The target is a DUF6265 family protein from an uncultured Shewanella species.

Target sequence: MSLYSLHFSLFLFSLVVTEALAATPCHSLTSVSWLNGHWQYQGDGQKVRESWWAVSENTMEGEGQTRTTSNERVSAETLRIVAMSNMVFYLAKVDSNLLPIAFKLIDCESNRLVFENKEHDFPQTIIYQLVDDNHIHVKVLGKDNTQLIMDYIRQ

Starting minibinder: QDLREQKLNLEWLLAYIAYLVPDIDPNVISEIPFDSIEEYEEVVQEIMAAPSQEAKAEVVRKTIEEKRQ

The two are predicted to dock like this:
């Protein structure tokens, strides 16, 4: 069976060679690590905070909070980014939901991440664009061209 | 066969378990070979009913052990 011969050859040689290769940015948390830290946006009568930290090689945890100008909390989210099966998932849990909403990393570059879930109305797409070490431009896109834009400043 | 066509959907479902049980390496969770959506849902319900993160992790370990038999 030619399929068996191909599988054995590729698998064995791939395992031997992989110790010499750097992880690709889109298959591990390496491409996401610049999100680590504490970020804040203030605009539209609100203050938004988003924080991330690594807890293991394959898991980042985070949290999001939105407060009014009078410091009254409007929303809170528990966040996770996980690397599994050579994919990266962004998971967001608001208190009112039983389960998180998951988004898959579908595009990444050294300074840009696109997380997407087409089955959700809002958000469907979350874009993090690294402007510099202390500034991220965030776009949150939904169905019907709805969008929210936040310029996060590192704290 | 239906599970093969929904391989991408299974990986999303496994990501929900990874969220629920952060103490277990996500790559260990990704290898759980659920036979059906009904089996997955039963395991998720058991995880959610567990009273602590330690108990949730034990549900996952038990599920993995059962699938090896």
């Amino acid at each position: 069976m030619s399929l068996y011969s191909l599988h054995f050859s590729l698998f064995l040689f791939s395992l031997v060679v992989t110790e010499a290769l750097a992880a690709t940015p889109c298959h591990s948390l390496t491409s996401v690590s610049w999100l680590n830290g504490h970020w804040q946006y203030q605009g539209d009568g609100q203050k938004v905070r988003e924080s991330w930290w690594a807890v293991s090689e394959n898991t980042m945890e985070g949290e999001g909070q939105t407060r009014t100008t009078s410091n009254e909390r409007v929303s809170a989210e528990t966040l996770r980014i996980v690397a599994m099966s050579n994919m990266v998932f962004y998971l967001a849990k608001v208190d009112s939901n039983l389960l998180p909403i998951a988004f898959k990393l579908i595009d990444c570059e050294s300074n840009r991440l696109v997380f997407e879930n087409k089955e959700h109305d809002f958000p469907q797409t979350i874009i993090y664009q690294l402007v510099d070490d202390n500034h991220i431009h965030v776009k949150v896109l939904g169905k019907d061209n709805t969008q929210l834009i936040m310029d996060y400043i590192r704290q | 066969q239906d599970l093969r066509e929904q391989k991408l959907n299974l990986e999303w479902l496994l990501a929900y378990i990874a969220y629920l049980v952060p103490d277990i390496d996500p790559n260990v969770i990704s290898e759980i070979p659920f036979d059906s959506i009904e089996e997955y849902e039963e395991v998720v319900q058991e995880i959610m009913a567990a009273p602590s993160q330690e108990a949730k992790a034990e549900v996952v370990r038990k599920t993995i052990e059962e699938k090896r038999q």

All structures and binding effects described here were inferred by computation, and none was observed in an experiment.

The first design applied E11L/A15R/A18M/M48Y to the starting binder, and predicted binding went down sharply. In the original first helix, Glu11 had rested against target Met87 and Phe89, Ala15 against Phe89, and Ala18 had grazed Val82 and Met84. Binder Met48, in the third helix, had touched target Leu98. The variant could not be placed reliably, so no single substitution could be blamed, although a long, charged arginine seemed a poor match for the hydrophobic site at position 15.

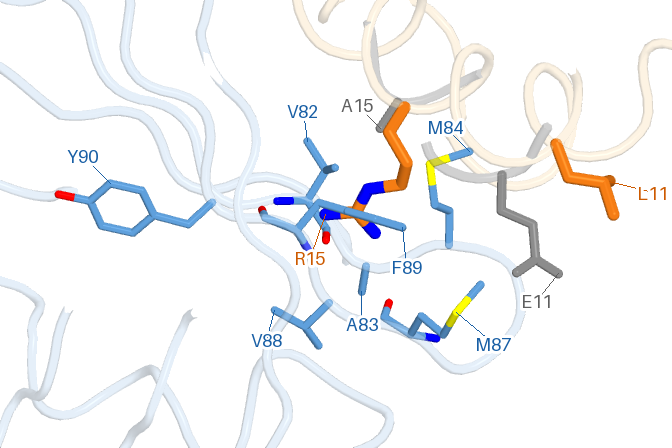
A15R and E11L are overlaid on the earlier pose near target Met84, Met87 and Phe89, with old side chains gray, new ones orange and target residues blue. Each close-up shows one of several predicted models, with close polar atoms joined by dashes; the text counts only contacts that most of the models share.

With A15F/P26L, the binder likely ranked far below the starting design. Binder Ala15 had fitted against target Phe89, and Pro26, in the second helix, against Asn58, Val82 and Met84. No dependable arrangement emerged. Both replacements were larger and may have crowded the interface, and removing proline could also have loosened the local backbone.

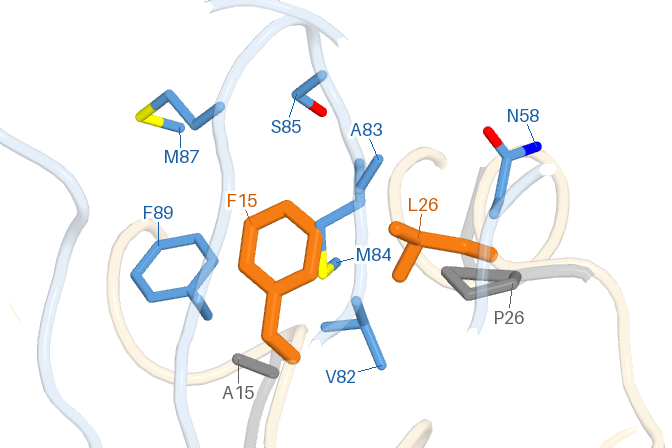
A15F and P26L are overlaid on the earlier pose near target Asn58, Val82, Met84 and Phe89.

With Y16N/D25L, predicted affinity for the target fell steeply. Binder Tyr16 had covered target Leu91, Pro100 and Ala102, while the loop residue Asp25 had hydrogen-bonded to Asn58. Asparagine offered less surface and leucine could not make that bond, but the modelled complex was too uncertain to show which mattered.

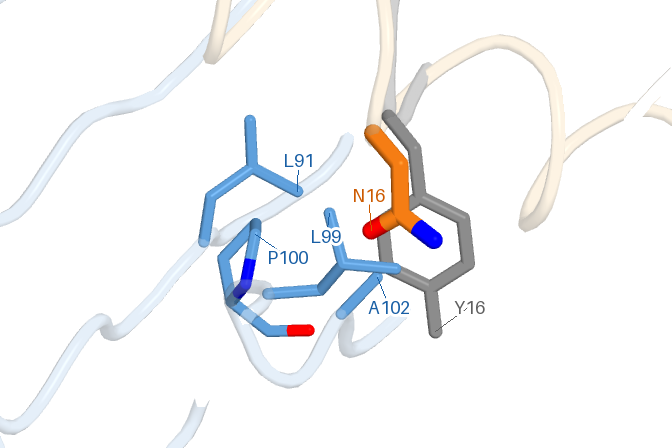
Y16N is shown with target Leu91, Leu99, Pro100 and Ala102.

When Y19V/P26Y was applied, binding was predicted to drop heavily. Binder Tyr19 had spread across target Arg80, Leu91, Lys93 and Pro100, a span that valine was probably too short to cover. Tyrosine also put a bulky ring in place of the binder's compact Pro26. Without a trustworthy placement, both explanations remained tentative.

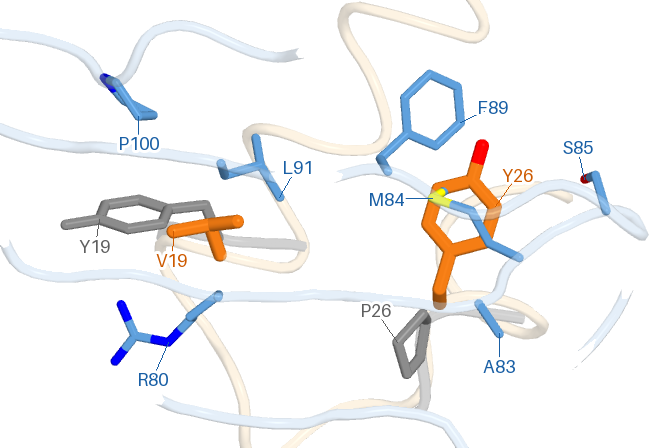
Y19V and P26Y are overlaid on the earlier pose near target Arg80, Met84, Leu91 and Pro100.

E11K/Y16F likely put the binder well below the starting design. It reversed the charge of binder residue 11, beside target Met87 and Phe89, and removed the hydroxyl from the ring lying on Leu91, Pro100 and Ala102. The variant found no convincing position on the target, and the old contacts did not explain so large a loss.

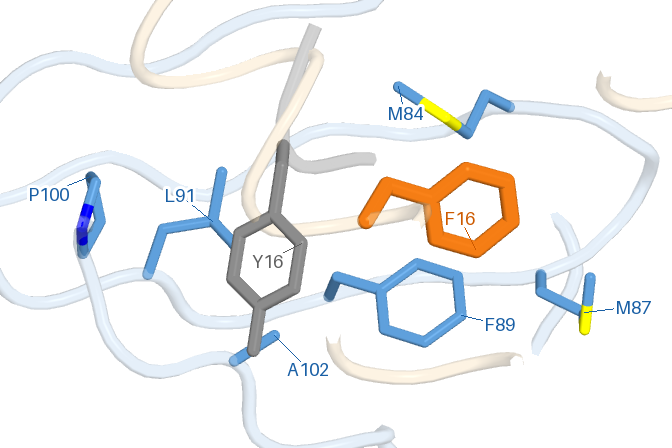
Y16F is shown with target Phe89, Leu91, Pro100 and Ala102.

With Y16Q alone, predicted affinity rose, and this design became the current lead. Binder Gln16 gave up the tyrosine's contacts with target Leu91 and Ala102, but lay against Leu99 and Pro100 and hydrogen-bonded to the Pro100 backbone. Binder Val44 also reached target Leu99. An amide able to satisfy an exposed backbone group apparently suited this loop better than a broad ring. The earlier asparagine had a shorter reach, though it had been tested only alongside D25L.

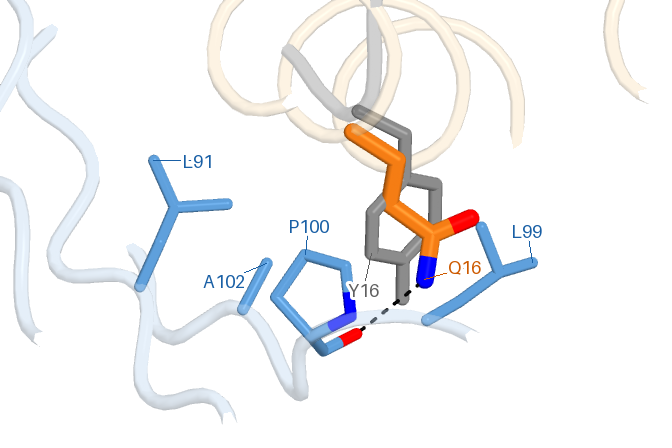
Y16Q is shown with target Leu91, Leu99, Pro100 and Ala102.

When A15T was applied to the current lead, computed binding went down substantially. The binder adopted a different pose, with Thr15 touching target Pro100, whereas Ala15 had faced Phe89. As a lone substitution, this was direct evidence that position 15 was sensitive. A polar side chain branching close to the backbone probably fitted poorly here, and threonine also favors helices less than alanine does.

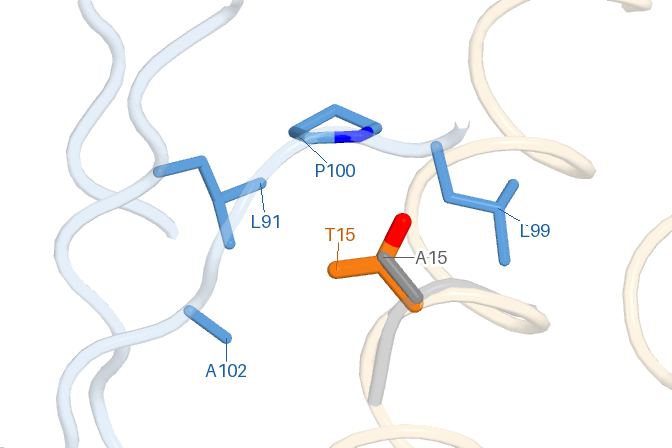
A15T is shown with the old binder overlaid on the new pose, near target Leu91, Leu99, Pro100 and Ala102.

With A15L/P26V, the binder likely ranked far behind the current lead. Binder Leu15 extended beyond target Phe89 to Val82, Met84 and Leu91, while Val26 traded the proline's contacts with Asn58 and Val82 for Met84. Binder Tyr19 lost target Thr78 and Leu91, and Asp25 lost its bond to Asn58. The extra hydrophobic contact may have come at the price of unseating neighboring residues.

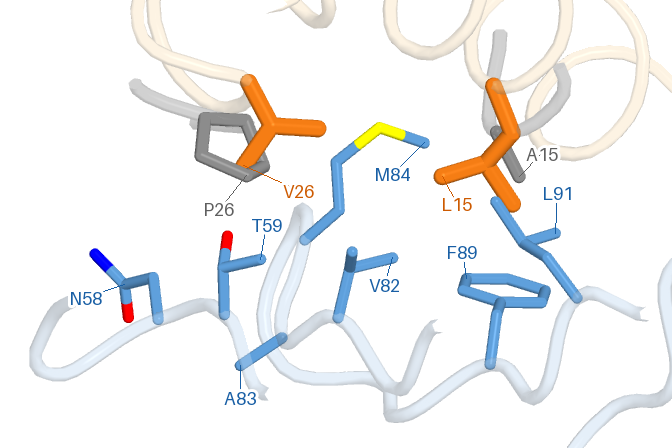
A15L and P26V are shown with target Asn58, Val82, Met84, Phe89 and Leu91.

With W12F/L20K, expected affinity fell markedly. Binder Phe12 kept the tryptophan's contacts with target Phe89, Ala102 and Lys104 and added Phe103 and Asn117, but could not hydrogen-bond to the Ala102 backbone. Binder Lys20 stayed against target Leu99 and bonded to the Leu98 backbone, while Val44 lost Leu99. A charge beside those leucines may have been costly, but the two substitutions were not separated.

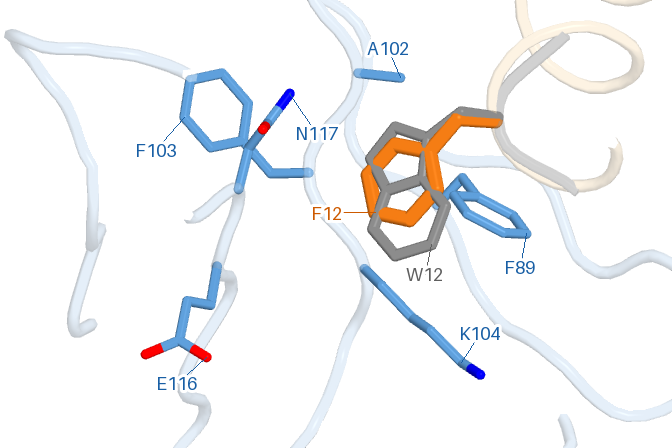
W12F is shown with target Phe89, Ala102, Phe103, Lys104 and Asn117.

Applying L14W/A15M brought a large drop in predicted binding. Binder Trp14 settled on target Met84, which leucine had only brushed, and Met15 reached past Phe89 to Leu91 and Ala102. However, binder Trp12 lost target Phe89 and Lys104, and Val44 lost Leu99. Added bulk in the middle of the first helix again appeared to displace existing contacts.

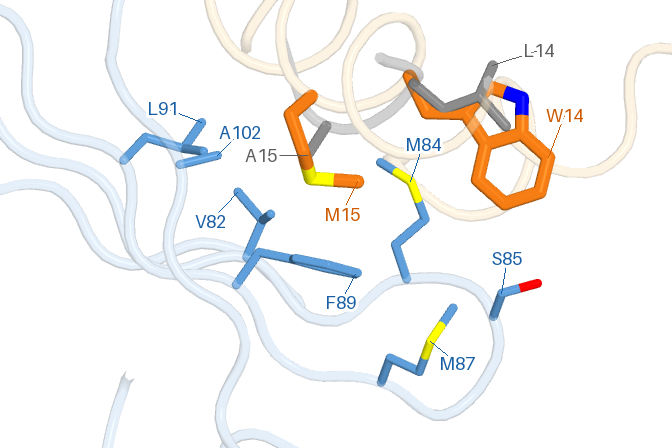
L14W and A15M are shown with target Met84, Phe89, Leu91 and Ala102.

With E11Q/Y19W, the binder likely ranked below the current lead. Binder Gln11 touched target Met87 as glutamate had. Trp19 retained the tyrosine's contacts with target Thr78, Arg80, Leu91, Lys93 and Pro100, along with its backbone hydrogen bond to Arg80, and added Leu79. These contacts did not account for the decline, which could have come from the larger ring or the lost charge.

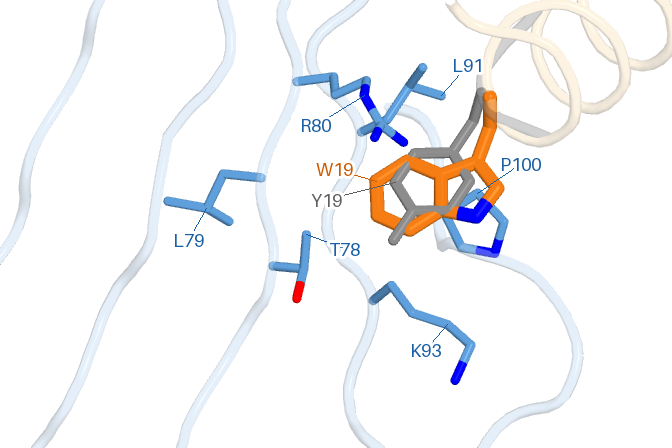
Y19W is shown with target Thr78, Leu79, Arg80, Leu91, Lys93 and Pro100.

With A15L/Y19H/L20V/S30D, modelled affinity fell a long way. The design enlarged binder Ala15, shrank the ring at 19 and shortened the side chain facing target Leu99. It also put a charge in place of binder Ser30, which had touched target Met84 and hydrogen-bonded to Ser85. The complex was poorly defined, leaving the individual effects unknown.

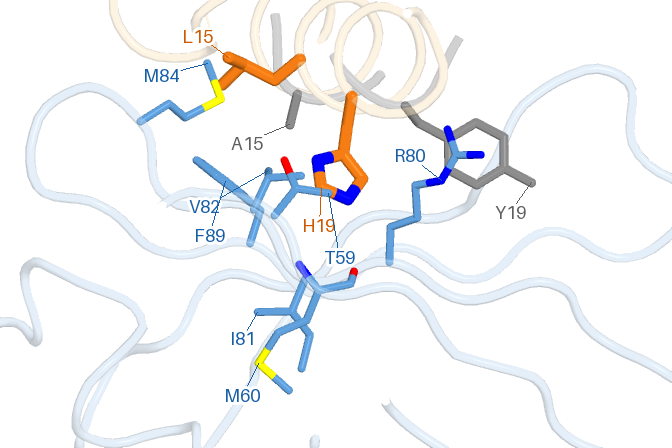
Y19H and A15L are overlaid on the earlier pose near target Arg80, Val82, Met84 and Phe89.

When E11Q/Y19L/D25A/N27S was applied, binding was expected to go down sharply. The binder shifted, and none of the new residues held a consistent contact. Gone were the broad footprint of binder Tyr19 and the hydrogen bonds from Asp25 to target Asn58 and from Asn27 to the Ser85 backbone. Binder Gln16 and Pro26 also lost contacts, suggesting that too many anchors had been weakened together.

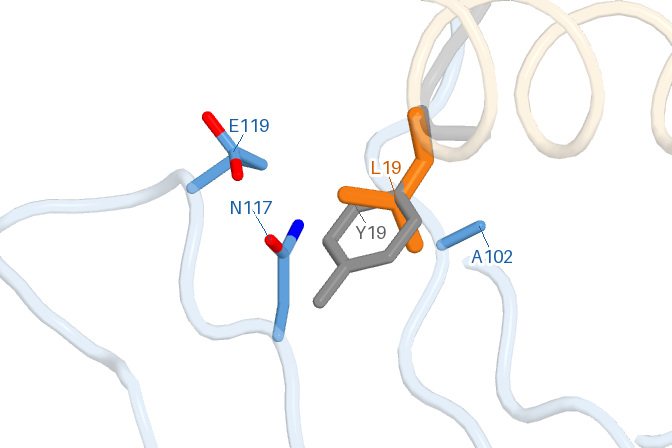
Y19L is shown with the old binder overlaid on the new pose, near target Ala102, Asn117 and Glu119.

E5S/W12L likely ranked above the current lead, and it took that place. Binder Leu12 nestled against target Phe89, Ala102 and Phe103, giving up the tryptophan's Lys104 contact and its bond to the Ala102 backbone. Binder Met48 gained target Leu99, while Gln16 lost it, and Asp25 and Pro26 left Asn58. Residue 5 made no lasting contact in either form, so a better fit of leucine in this hydrophobic patch was the likelier, though unproven, cause.

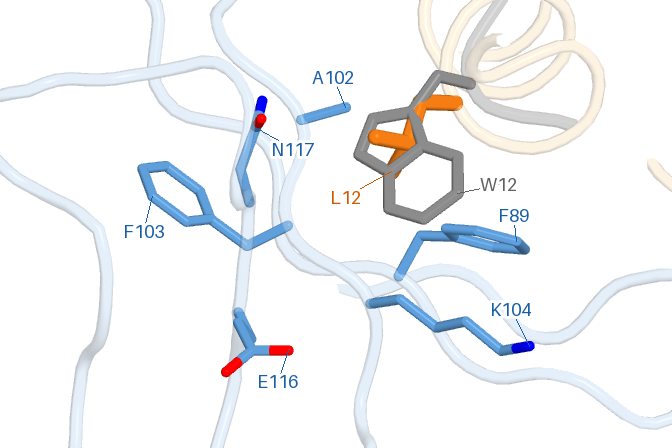
W12L is shown with target Phe89, Ala102, Phe103 and Lys104.

With S30G/M48L, predicted affinity rose, and both substitutions were carried forward. Binder Gly30 only skimmed target Met84 and Ser85, losing the serine's hydrogen bond, but Glu31 now bonded to Ser85 and Leu14 met Met84. Binder Leu48 kept the methionine's contacts with target Leu98 and Leu99. Glycine may have let the second helix settle differently, or the less flexible leucine may have suited the target's leucine pair.

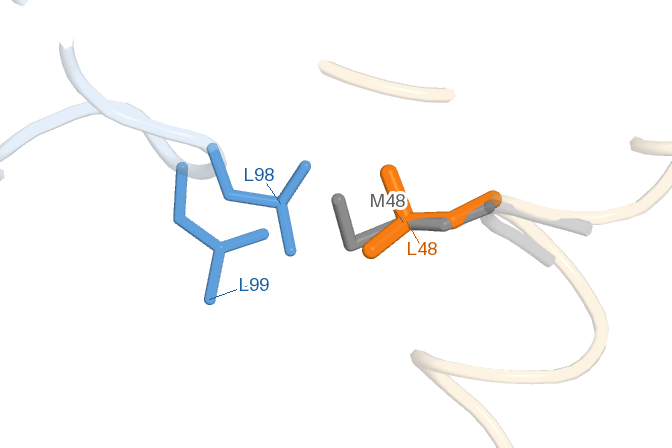
M48L is shown with target Leu98 and Leu99.

When L12E/G30A was applied, predicted binding went down. Binder Glu12 stayed on target Phe89 and Ala102 but lost Phe103, and a salt bridge from binder Glu11 to target Lys104 disappeared. Binder Ala30 touched target Met84, while the Leu14 and Glu31 contacts just gained were lost. Burying a carboxylate in a hydrophobic patch was a plausible penalty, though the added methyl group could have contributed.

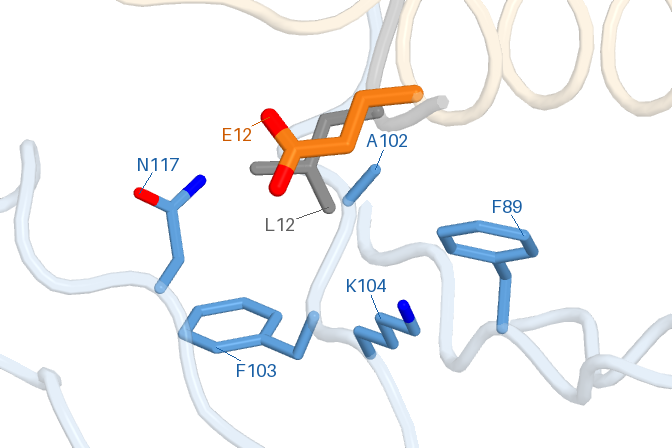
L12E is shown with target Phe89, Ala102, Phe103 and Lys104.

With K7G/N9D/Y19F/N27Q, the binder likely ranked above the current lead and replaced it. Binder Asp9, in a loop where asparagine had grazed target Glu119, took over the salt bridge to Lys104 from Glu11. Phe19 kept the tyrosine's side-chain contacts, suggesting that the hydroxyl was dispensable, although the backbone bond to target Arg80 was lost. Binder Gln27 exchanged the bond to the target's Ser85 backbone for bonds to Asn58 and the Ala83 backbone. Binder Asp25 regained target Asn58, Glu31 lost Ser85, and residue 7 remained unengaged. The new polar pairings could explain the gain, but none was tested alone.

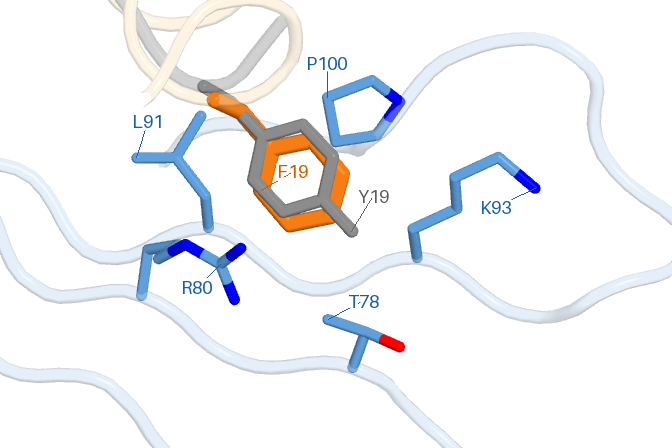
Y19F is shown with target Thr78, Arg80, Leu91, Lys93 and Pro100.

With L12M/F19L, computed affinity fell. Binder Met12 exchanged target Phe103 for Asn117, and Leu19 no longer reached Thr78. Binder Ala15 lost target Leu91 and Asp25 lost Asn58, despite new contacts from Ala18 and Leu20. Both replacements were hydrophobic, so side-chain shape probably mattered at one or both sites.

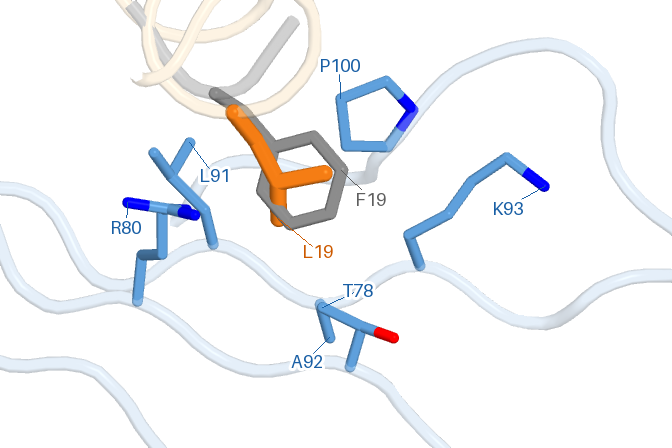
F19L is shown with target Thr78, Arg80, Leu91, Lys93 and Pro100.

When P22D/Q27R was applied, predicted binding stayed about flat, and the current lead was retained. In the binder's loop, Asp22 formed a salt bridge with target Arg80, which proline had scarcely reached, but also sat near the like-charged Glu61. Binder Arg27 still touched target Asn58 but lost the glutamine's hydrogen bonds. Gains and losses appeared to cancel.

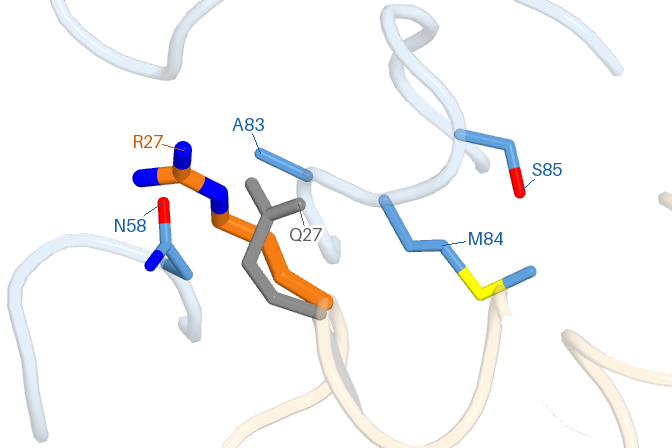
Q27R is shown with target Asn58, Ala83, Met84 and Ser85.

The best design overall carried E5S/K7G/N9D/W12L/Y16Q/Y19F/N27Q/S30G/M48L. It was predicted to bind far better than the starting binder, and its interface was modelled with confidence.

Final sequence: QDLRSQGLDLELLLAQIAFLVPDIDPQVIGEIPFDSIEEYEEVVQEILAAPSQEAKAEVVRKTIEEKRQ

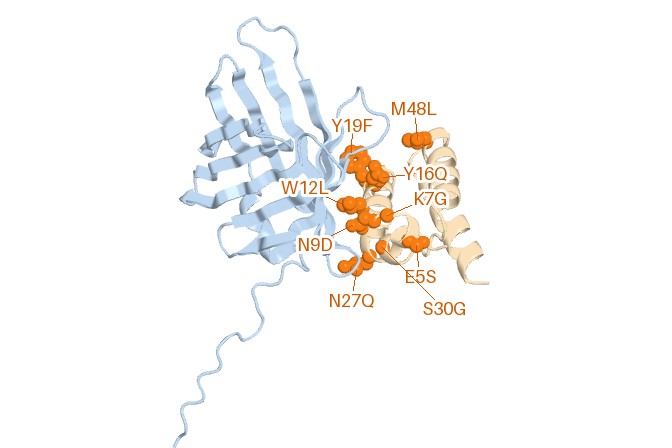
The final complex is shown with the target pale blue, the binder pale orange and side chains that differ from the start as orange spheres.

Against this target, the predictions favored a first helix fitted closely to a largely hydrophobic strand surface. They favored leucine at binder position 12 against target Phe89, Ala102 and Phe103, and alanine at 15 against Phe89 and Leu91. Position 16 did best with glutamine bonding to the target's Pro100 backbone, and 19 with a six-membered aromatic ring spanning Thr78, Arg80, Leu91, Lys93 and Pro100. Hydrophobic binder residues at 20, 44 and 48 covered the target's Leu98 and Leu99 loop.

Around that core, the favored binder paired Asp9 with target Lys104, kept Glu11 beside Met87 and Phe89, and set Pro26 against Val82 and Met84. Its Asp25 and Gln27 hydrogen-bonded to target Asn58, and the Gly30 backbone to Ser85. The predictions argued most consistently against enlarging binder Ala15. On evidence from combined substitutions only, they also disfavored replacing Pro26, removing the ring at 19, or placing charges at 12 or 20. Bulkier side chains that touched more of the target often came with weaker predicted binding.